# Substitutions in a minibinder against the nitrite transporter

The target was the nitrite transporter.

Target sequence: MFNPDKYLTVRWQMGGRVYPILDCYGLVHEVRKDLGLPEWPLFEAVTKDGRQMADFCEEYRKQIKQCQPSPGAVAACYNGGLIGHLAVVVEIGGELMAAESNPKRNITFMPMARFERRFQKVEYYQ

Starting binder sequence: SDLLEQLILSNLFVYSQSSPEARKNLKKALKKYEKEREAVVKFLSENSGISKEEIREIIKEVMQ

Folding the sequences together gives this model.
Amino acid sequence: MFNPDKYLTVRWQMGGRVYPILDCYGLVHEVRKDLGLPEWPLFEAVTKDGRQMADFCEEYRKQIKQCQPSPGAVAACYNGGLIGHLAVVVEIGGELMAAESNPKRNITFMPMARFERRFQKVEYYQ
Amino acid sequence: SDLLEQLILSNLFVYSQSSPEARKNLKKALKKYEKEREAVVKFLSENSGISKEEIREIIKEVMQ
Repeated sequence: MFNPDKYLTVRWQMGGRVYPILDCYGLVHEVRKDLGLPEWPLFEAVTKDGRQMADFCEEYRKQIKQCQPSPGAVAACYNGGLIGHLAVVVEIGGELMAAESNPKRNITFMPMARFERRFQKVEYYQ
Repeated sequence: SDLLEQLILSNLFVYSQSSPEARKNLKKALKKYEKEREAVVKFLSENSGISKEEIREIIKEVMQ
């Protein structure tokens, strides 16, 4: 069961990857870890260690698949041809919610149906 | 996939100011998305909290 109380102390910082300092992707990683789900990459091999982007993508493409919204799924949100927004799906009180870490409000939770209306398209991945 | 590449692009942007390798790789990635430059600017701006104008200036510096 997801525990939202842990995340109330989250503070947004660009590049935050270590709880409680988490940007939007750091939140995805932390939530999935807490749910006992397969880890999504932190990309250090590409960003810090010089690994080629194409090789990294080939390795991880097999592990990340489009899905229906479910706890731990990553919501990729579009208002154009590229992803414009990122969130992670959680379950609170039997309801699916979008969890976000953002610079203005830090942590927010929004019902998935309301969240999806903000965008032209939302795709889910796990 | 496009998702993984966009996530990598965002992370490269984050680390480009402190890592010469990340800066080099960011330049390569930005060339790949040259036709989509304004969409990339919007994405990076939303994920970083930095204004689109400042993102454009940083990209200009990286691309020189």

Nothing was measured at the bench; every structure and every effect on binding was predicted by a model.

## p.Leu3Arg + p.Val40Ile

Were the binder to take on p.Leu3Arg + p.Val40Ile, the predicted result would be a large loss of binding. Leu3, in the binder's first helix, had rested against target Trp40, Ile83 and Tyr125, while Val40, in its third helix, only grazed target Leu82. The variant could not be placed reliably. A charge in that hydrophobic patch seemed the likelier cause, although neither substitution was tested alone.

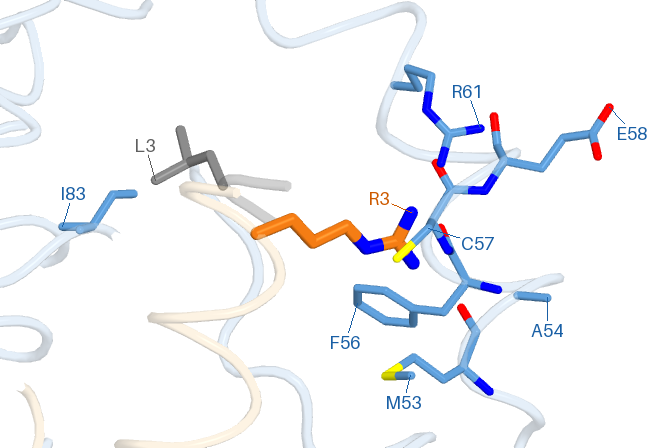
p.Leu3Arg laid onto the earlier pose near target Cys57, Arg61 and Ile83, with the old side chain gray, the new one orange and target residues blue. Each close-up shows one of several predicted models, with close polar atoms joined by dashes; the text counts only contacts that most of the models share.

## p.Leu4Phe

Predicted binding under p.Leu4Phe was preserved. Binder Leu4, in the first helix, lay against target Cys57, Tyr60 and Arg61. The phenylalanine gave up Cys57 but reached target Trp40, Pro41, Phe43 and Ile64. There appeared to be room for a ring but no net benefit, and the starting design was kept.

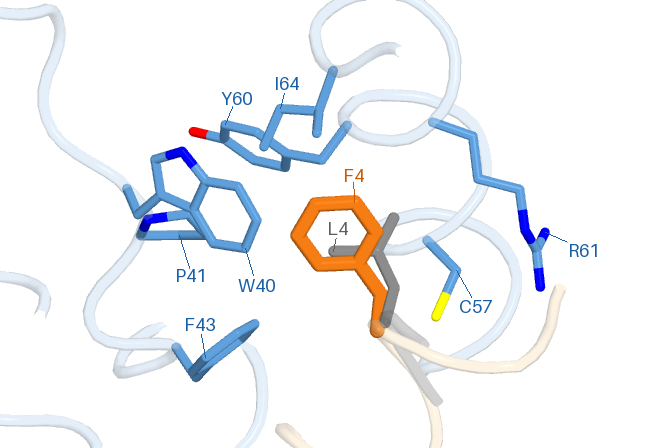
p.Leu4Phe among target Trp40, Phe43, Cys57, Tyr60, Arg61 and Ile64.

## p.Ser1Tyr + p.Glu46Gln

Given p.Ser1Tyr + p.Glu46Gln, the model expected essentially unaltered binding. At the binder's N terminus, serine had skimmed target Arg61, whereas tyrosine lay against target Leu82. In the third helix, glutamine settled on target Gly84, which the glutamate had only brushed. Neither substitution was carried forward.

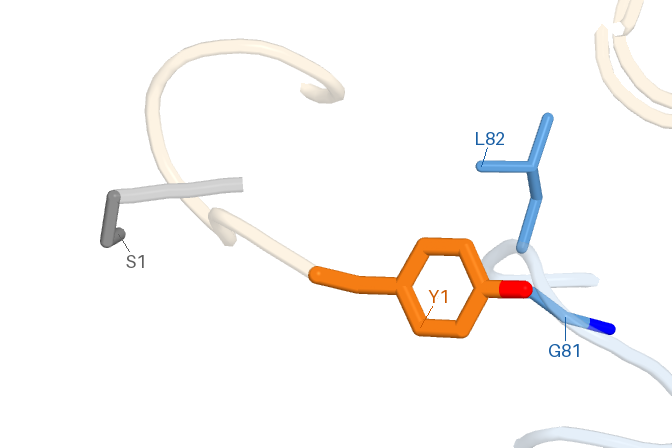
p.Ser1Tyr beside target Gly81 and Leu82, with the old binder laid onto the new pose.

## p.Leu4Ser + p.Ile8Lys

With p.Leu4Ser + p.Ile8Lys in the binder, predicted binding went down. These first-helix residues had covered a largely nonpolar surface, Leu4 on target Cys57, Tyr60 and Arg61, and Ile8 on target Phe43, Val46 and Met53. No dependable arrangement of the complex emerged. Lost hydrophobic cover, the cost of burying a lysine, or both could have been responsible.

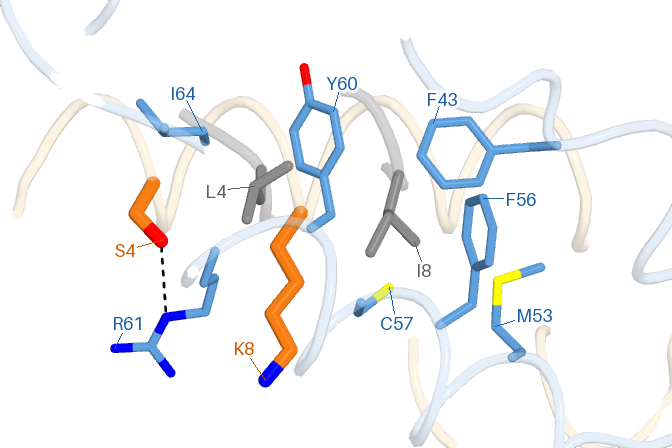
p.Leu4Ser + p.Ile8Lys near target Phe43, Met53, Cys57, Tyr60 and Arg61.

## p.Leu7Gln

The p.Leu7Gln variant showed reduced binding in the model. Leu7 had projected from the binder's first helix into a pocket of target Tyr25, Trp40, Phe43 and Leu86, and with glutamine the binder's placement became uncertain. The two side chains are similar in size, so polarity was the probable trouble: an amide is costly to bury without hydrogen-bond partners.

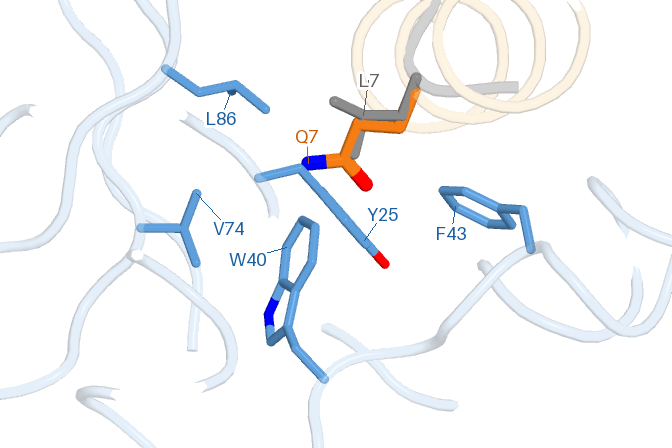
p.Leu7Gln with target Tyr25, Trp40, Phe43, Val74 and Leu86.

## p.Ser10Tyr

The p.Ser10Tyr variant was predicted to be a far better binder than the best design so far, which was still the starting one. Ser10, in the binder's first helix, had made no lasting contact. Tyrosine lay against target Asp23 and Cys24 and hydrogen-bonded to Asp23, suggesting that its ring bridged a gap and delivered a hydroxyl where serine could not reach. Binder Tyr33 also met target Leu82, and binder Asn47 hydrogen-bonded to the backbone of target Gly84. The substitution was carried forward.

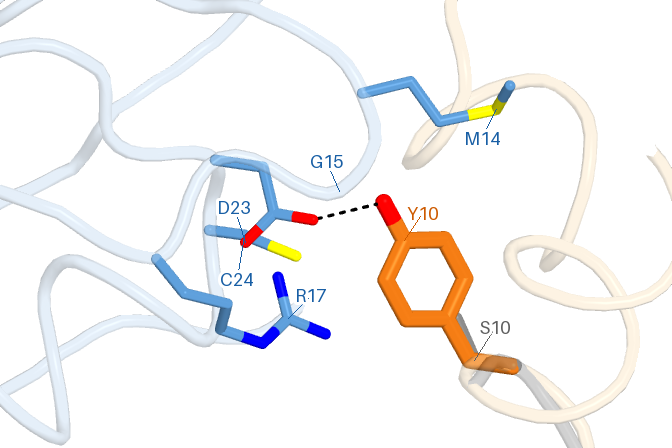
p.Ser10Tyr near target Met14, Gly15, Arg17, Asp23 and Cys24.

## p.Leu3Val

Adding p.Leu3Val to the Tyr10 design resulted in no real change in computed binding. The shorter side chain kept target Ile83 and Tyr125 but no longer reached Trp40. Elsewhere, binder Leu4 gained target Ile64, while binder Tyr15 lost its hydrogen bond to the backbone of target Leu42. A smaller hydrophobic residue seemed sufficient, but leucine stayed.

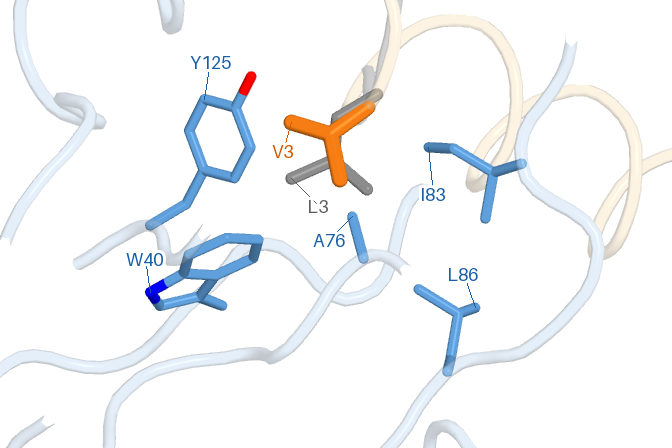
p.Leu3Val among target Trp40, Ala76, Ile83, Leu86 and Tyr125.

## p.Leu4Tyr + p.Tyr15Arg

Under p.Leu4Tyr + p.Tyr15Arg, modelled binding was maintained. Binder Tyr4 kept the leucine's partners and added target Ile64, including a hydrogen bond to its backbone. Farther along the first helix, Arg15 reproduced the tyrosine's contacts with target Glu44 and Thr47 and its hydrogen bond to the Leu42 backbone. Both replacements apparently did much the same job as the originals, and the pair was not retained.

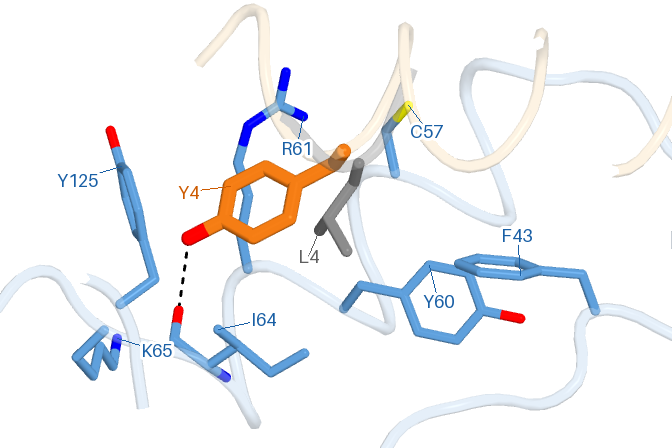
p.Leu4Tyr near target Cys57, Tyr60, Arg61 and Ile64.

## p.Asn47Ser

Given p.Asn47Ser, the model expected about the same binding. Asn47, in the binder's third helix, had touched target Cys24 and hydrogen-bonded to the Gly84 backbone; serine merely grazed target Trp12. That bond was perhaps worth little, or shifts in first-helix packing offset its loss. Asparagine was kept.

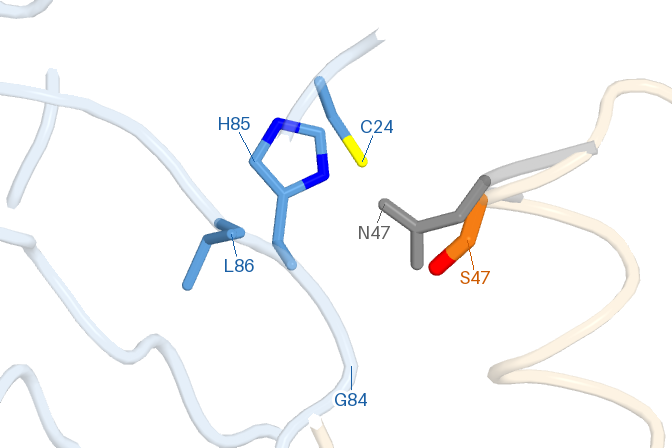
p.Asn47Ser with target Cys24, Gly84, His85 and Leu86.

## p.Tyr33Trp

When p.Tyr33Trp was made in the binder's second helix, predicted binding stayed put. Either ring leaned on target Leu82, and the larger indole found no further partner, which probably explained the tie. Tyrosine remained.

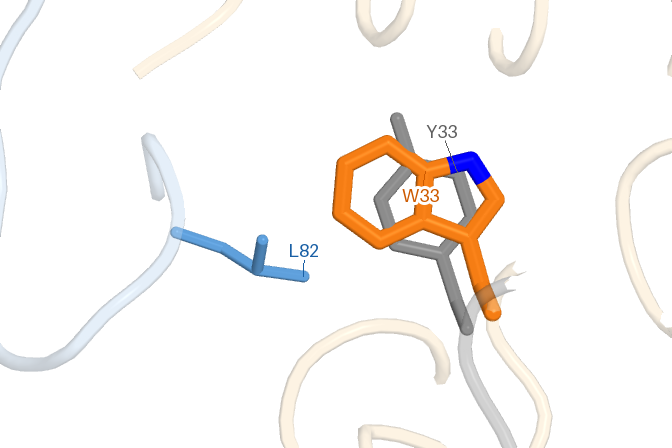
p.Tyr33Trp beside target Leu82.

## p.Lys42Thr

The p.Lys42Thr variant showed unchanged binding in the prediction. Lys42, in the binder's third helix, had only a glancing contact with target Asn79, and threonine had no consistent partner. The position seemed peripheral, and the substitution was set aside.

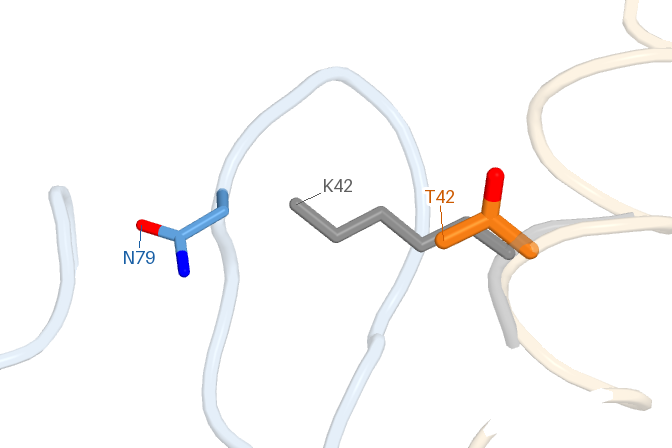
p.Lys42Thr near target Asn79.

## p.Glu46Tyr

The p.Glu46Tyr variant was computed to be a better binder than the best design so far. From the binder's third helix, Glu46 had just reached target Gly84, His85 and Pro103. Tyrosine lay against target His85 and Asn102 and hydrogen-bonded to target Glu100. Removing a negative charge near Glu100 may have helped, but the earlier design containing Gln46 had only tied, so the ring and its hydroxyl seemed the better explanation. Tyr46 was carried forward alongside Tyr10.

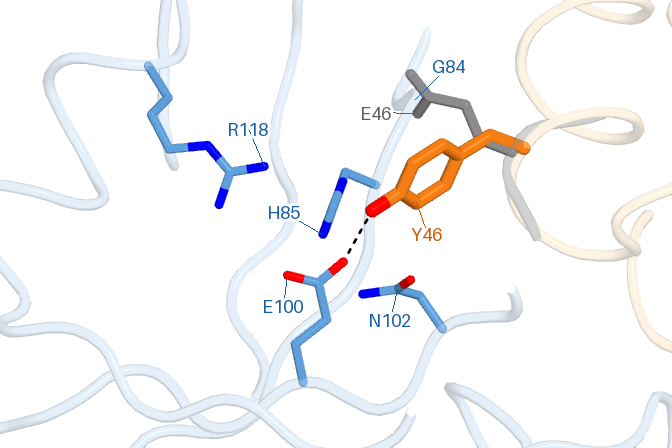
p.Glu46Tyr among target Gly84, His85, Glu100, Asn102 and Arg118.

## p.Ile8Ala + p.Glu21Asn

When the binder took on p.Ile8Ala + p.Glu21Asn, the result was an improvement in predicted binding. Binder Ile8 had by then been touching target Phe43 and Cys57; alanine touched Phe43 and Met53. In the binder's second helix, Glu21 had lain along target Thr47, Lys48 and Asp49, whereas asparagine hydrogen-bonded to the Lys48 backbone and met Gly50. Binder Glu5 also traded its salt bridge with target Arg61 for contact with Met53 and Cys57.

The new hydrogen bond, less repulsion from target Asp49 or an easier fit of the first helix could each have contributed, and neither substitution could be credited alone. Both were carried forward.

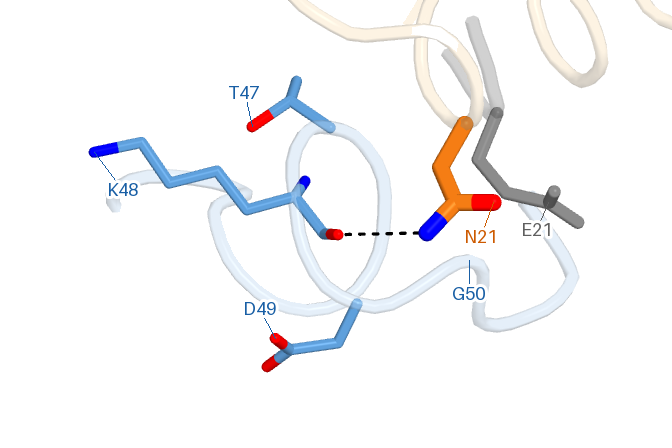
p.Glu21Asn beside target Thr47, Lys48, Asp49 and Gly50.

## p.Ser19Tyr

Expected binding under p.Ser19Tyr was preserved. Ser19, in the loop after the binder's first helix, had hydrogen-bonded to the backbone of target Thr47. Tyrosine rested against target Lys48 instead. It looked like an even exchange of a polar contact for packing, and serine stayed.

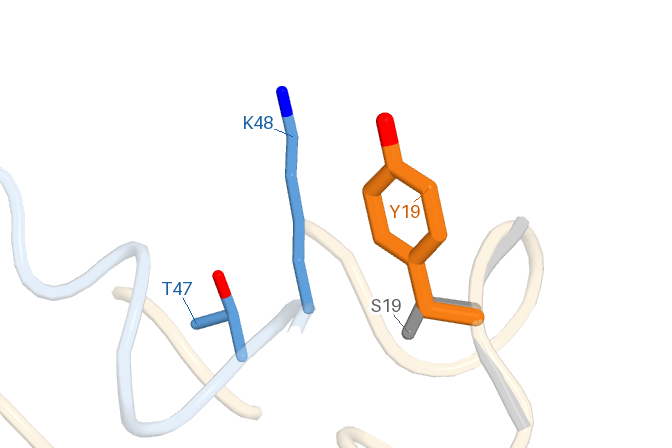
p.Ser19Tyr with target Thr47 and Lys48.

## p.Glu36Val

For p.Glu36Val, the model expected unaltered binding. In the loop before the binder's third helix, glutamate and valine both touched target Leu82. A nonpolar residue might have seemed the better neighbor for a leucine, but this contact appeared indifferent to the swap, which was not kept.

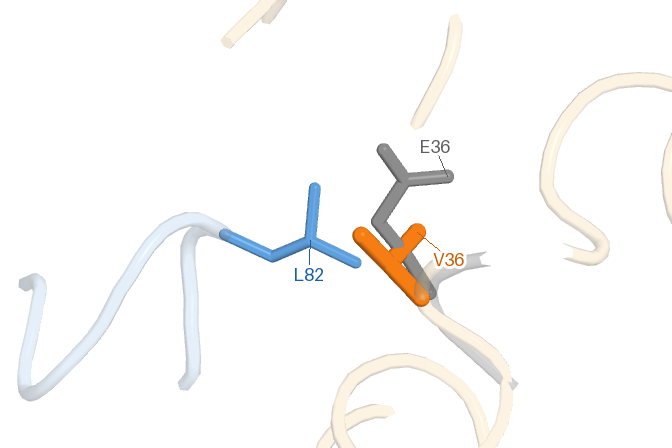
p.Glu36Val next to target Leu82.

## p.Tyr10Ile

With p.Tyr10Ile in the first helix, predicted binding went down sharply. Isoleucine held no stable contact, so the hydrogen bond to target Asp23 and the packing against Asp23 and Cys24 disappeared. Binder Phe13 also lost target Met14. Like the original serine, isoleucine presumably lacked the reach, and hydrophobicity alone did not compensate. Tyrosine was retained, though these designs did not separate the value of its ring from that of its hydroxyl.

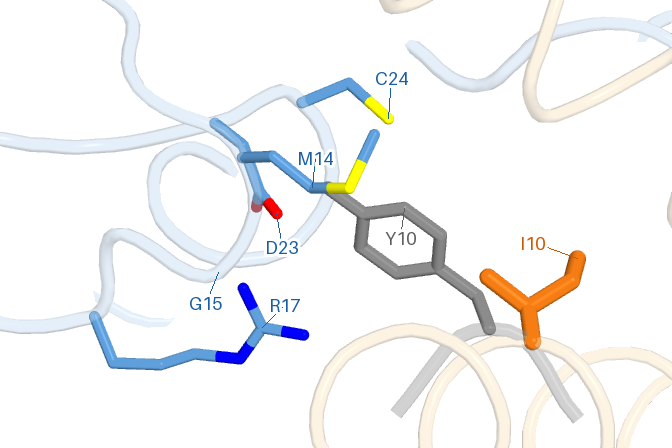
p.Tyr10Ile near target Met14, Gly15, Arg17, Asp23 and Cys24.

## p.Ile50Met

The p.Ile50Met variant showed much the same modelled binding. From a binder loop, Ile50 had only brushed target Met14, and the longer, more flexible methionine made fuller contact. That extra packing apparently counted for little, and isoleucine remained.

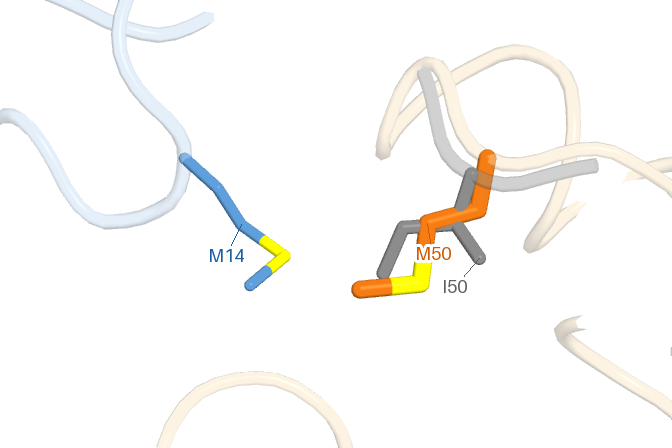
p.Ile50Met beside target Met14.

## p.Glu5Met

The p.Glu5Met variant was predicted to be about as good a binder as the best design so far. Glu5, in the binder's first helix, already lay against target Met53 and Cys57. Methionine kept both and added target Ala54, while binder Asn25 lost its packing against target Val46. The aliphatic part of glutamate may have supplied all the cover needed, and the substitution was not adopted.

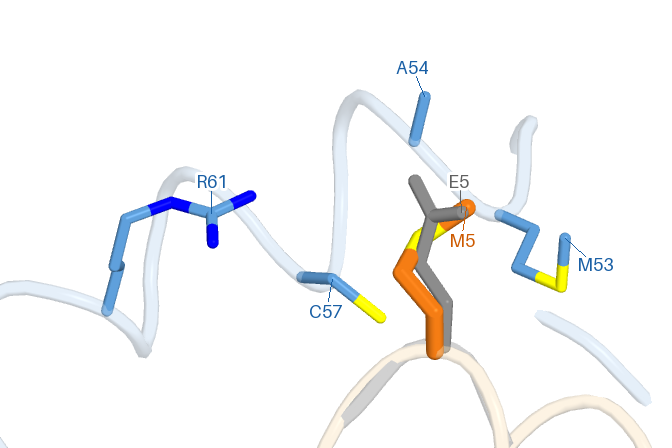
p.Glu5Met with target Met53, Ala54, Cys57 and Arg61.

## p.Ile8Ala + p.Ser10Tyr + p.Glu21Asn + p.Glu46Tyr

The best design overall carried p.Ile8Ala + p.Ser10Tyr + p.Glu21Asn + p.Glu46Tyr. Its predicted binding was far better than that of the start, and its interface was modelled with confidence.

Final binder sequence: SDLLEQLALYNLFVYSQSSPNARKNLKKALKKYEKEREAVVKFLSYNSGISKEEIREIIKEVMQ

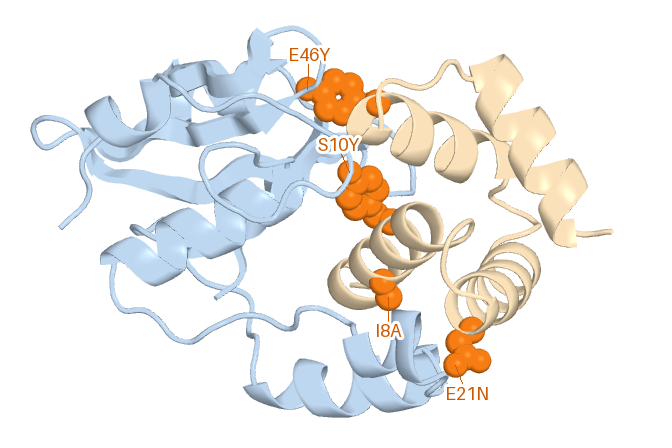
The whole final complex, with the target pale blue, the binder pale orange and the side chains that differ from the start as orange spheres.

## What the predictions favored

The predictions favored a hydrophobic face on the binder's first helix. Leu7 occupied the pocket of target Tyr25, Trp40, Phe43 and Leu86. Binder position 3 accepted leucine or valine against target Ile83 and Tyr125, and position 4 accepted leucine or an aromatic ring against target Tyr60 and Arg61. Alanine sufficed at binder position 8, at least together with Asn21, which hydrogen-bonded to the backbone of target Lys48.

Beyond that face, the model favored tyrosines that combined packing with a hydrogen bond to an acidic target residue: above all binder Tyr10 with target Asp23, and then binder Tyr46 with target Glu100. The replacements tried at binder positions 1, 5, 15, 19, 33, 36, 42, 47 and 50 made little predicted difference, even where they added packing.

The predictions argued against giving up Tyr10 for a shorter side chain and against putting a polar residue at binder position 7. Charged or small polar residues at positions 3, 4 and 8 also looked unfavorable, although that evidence came only from paired substitutions.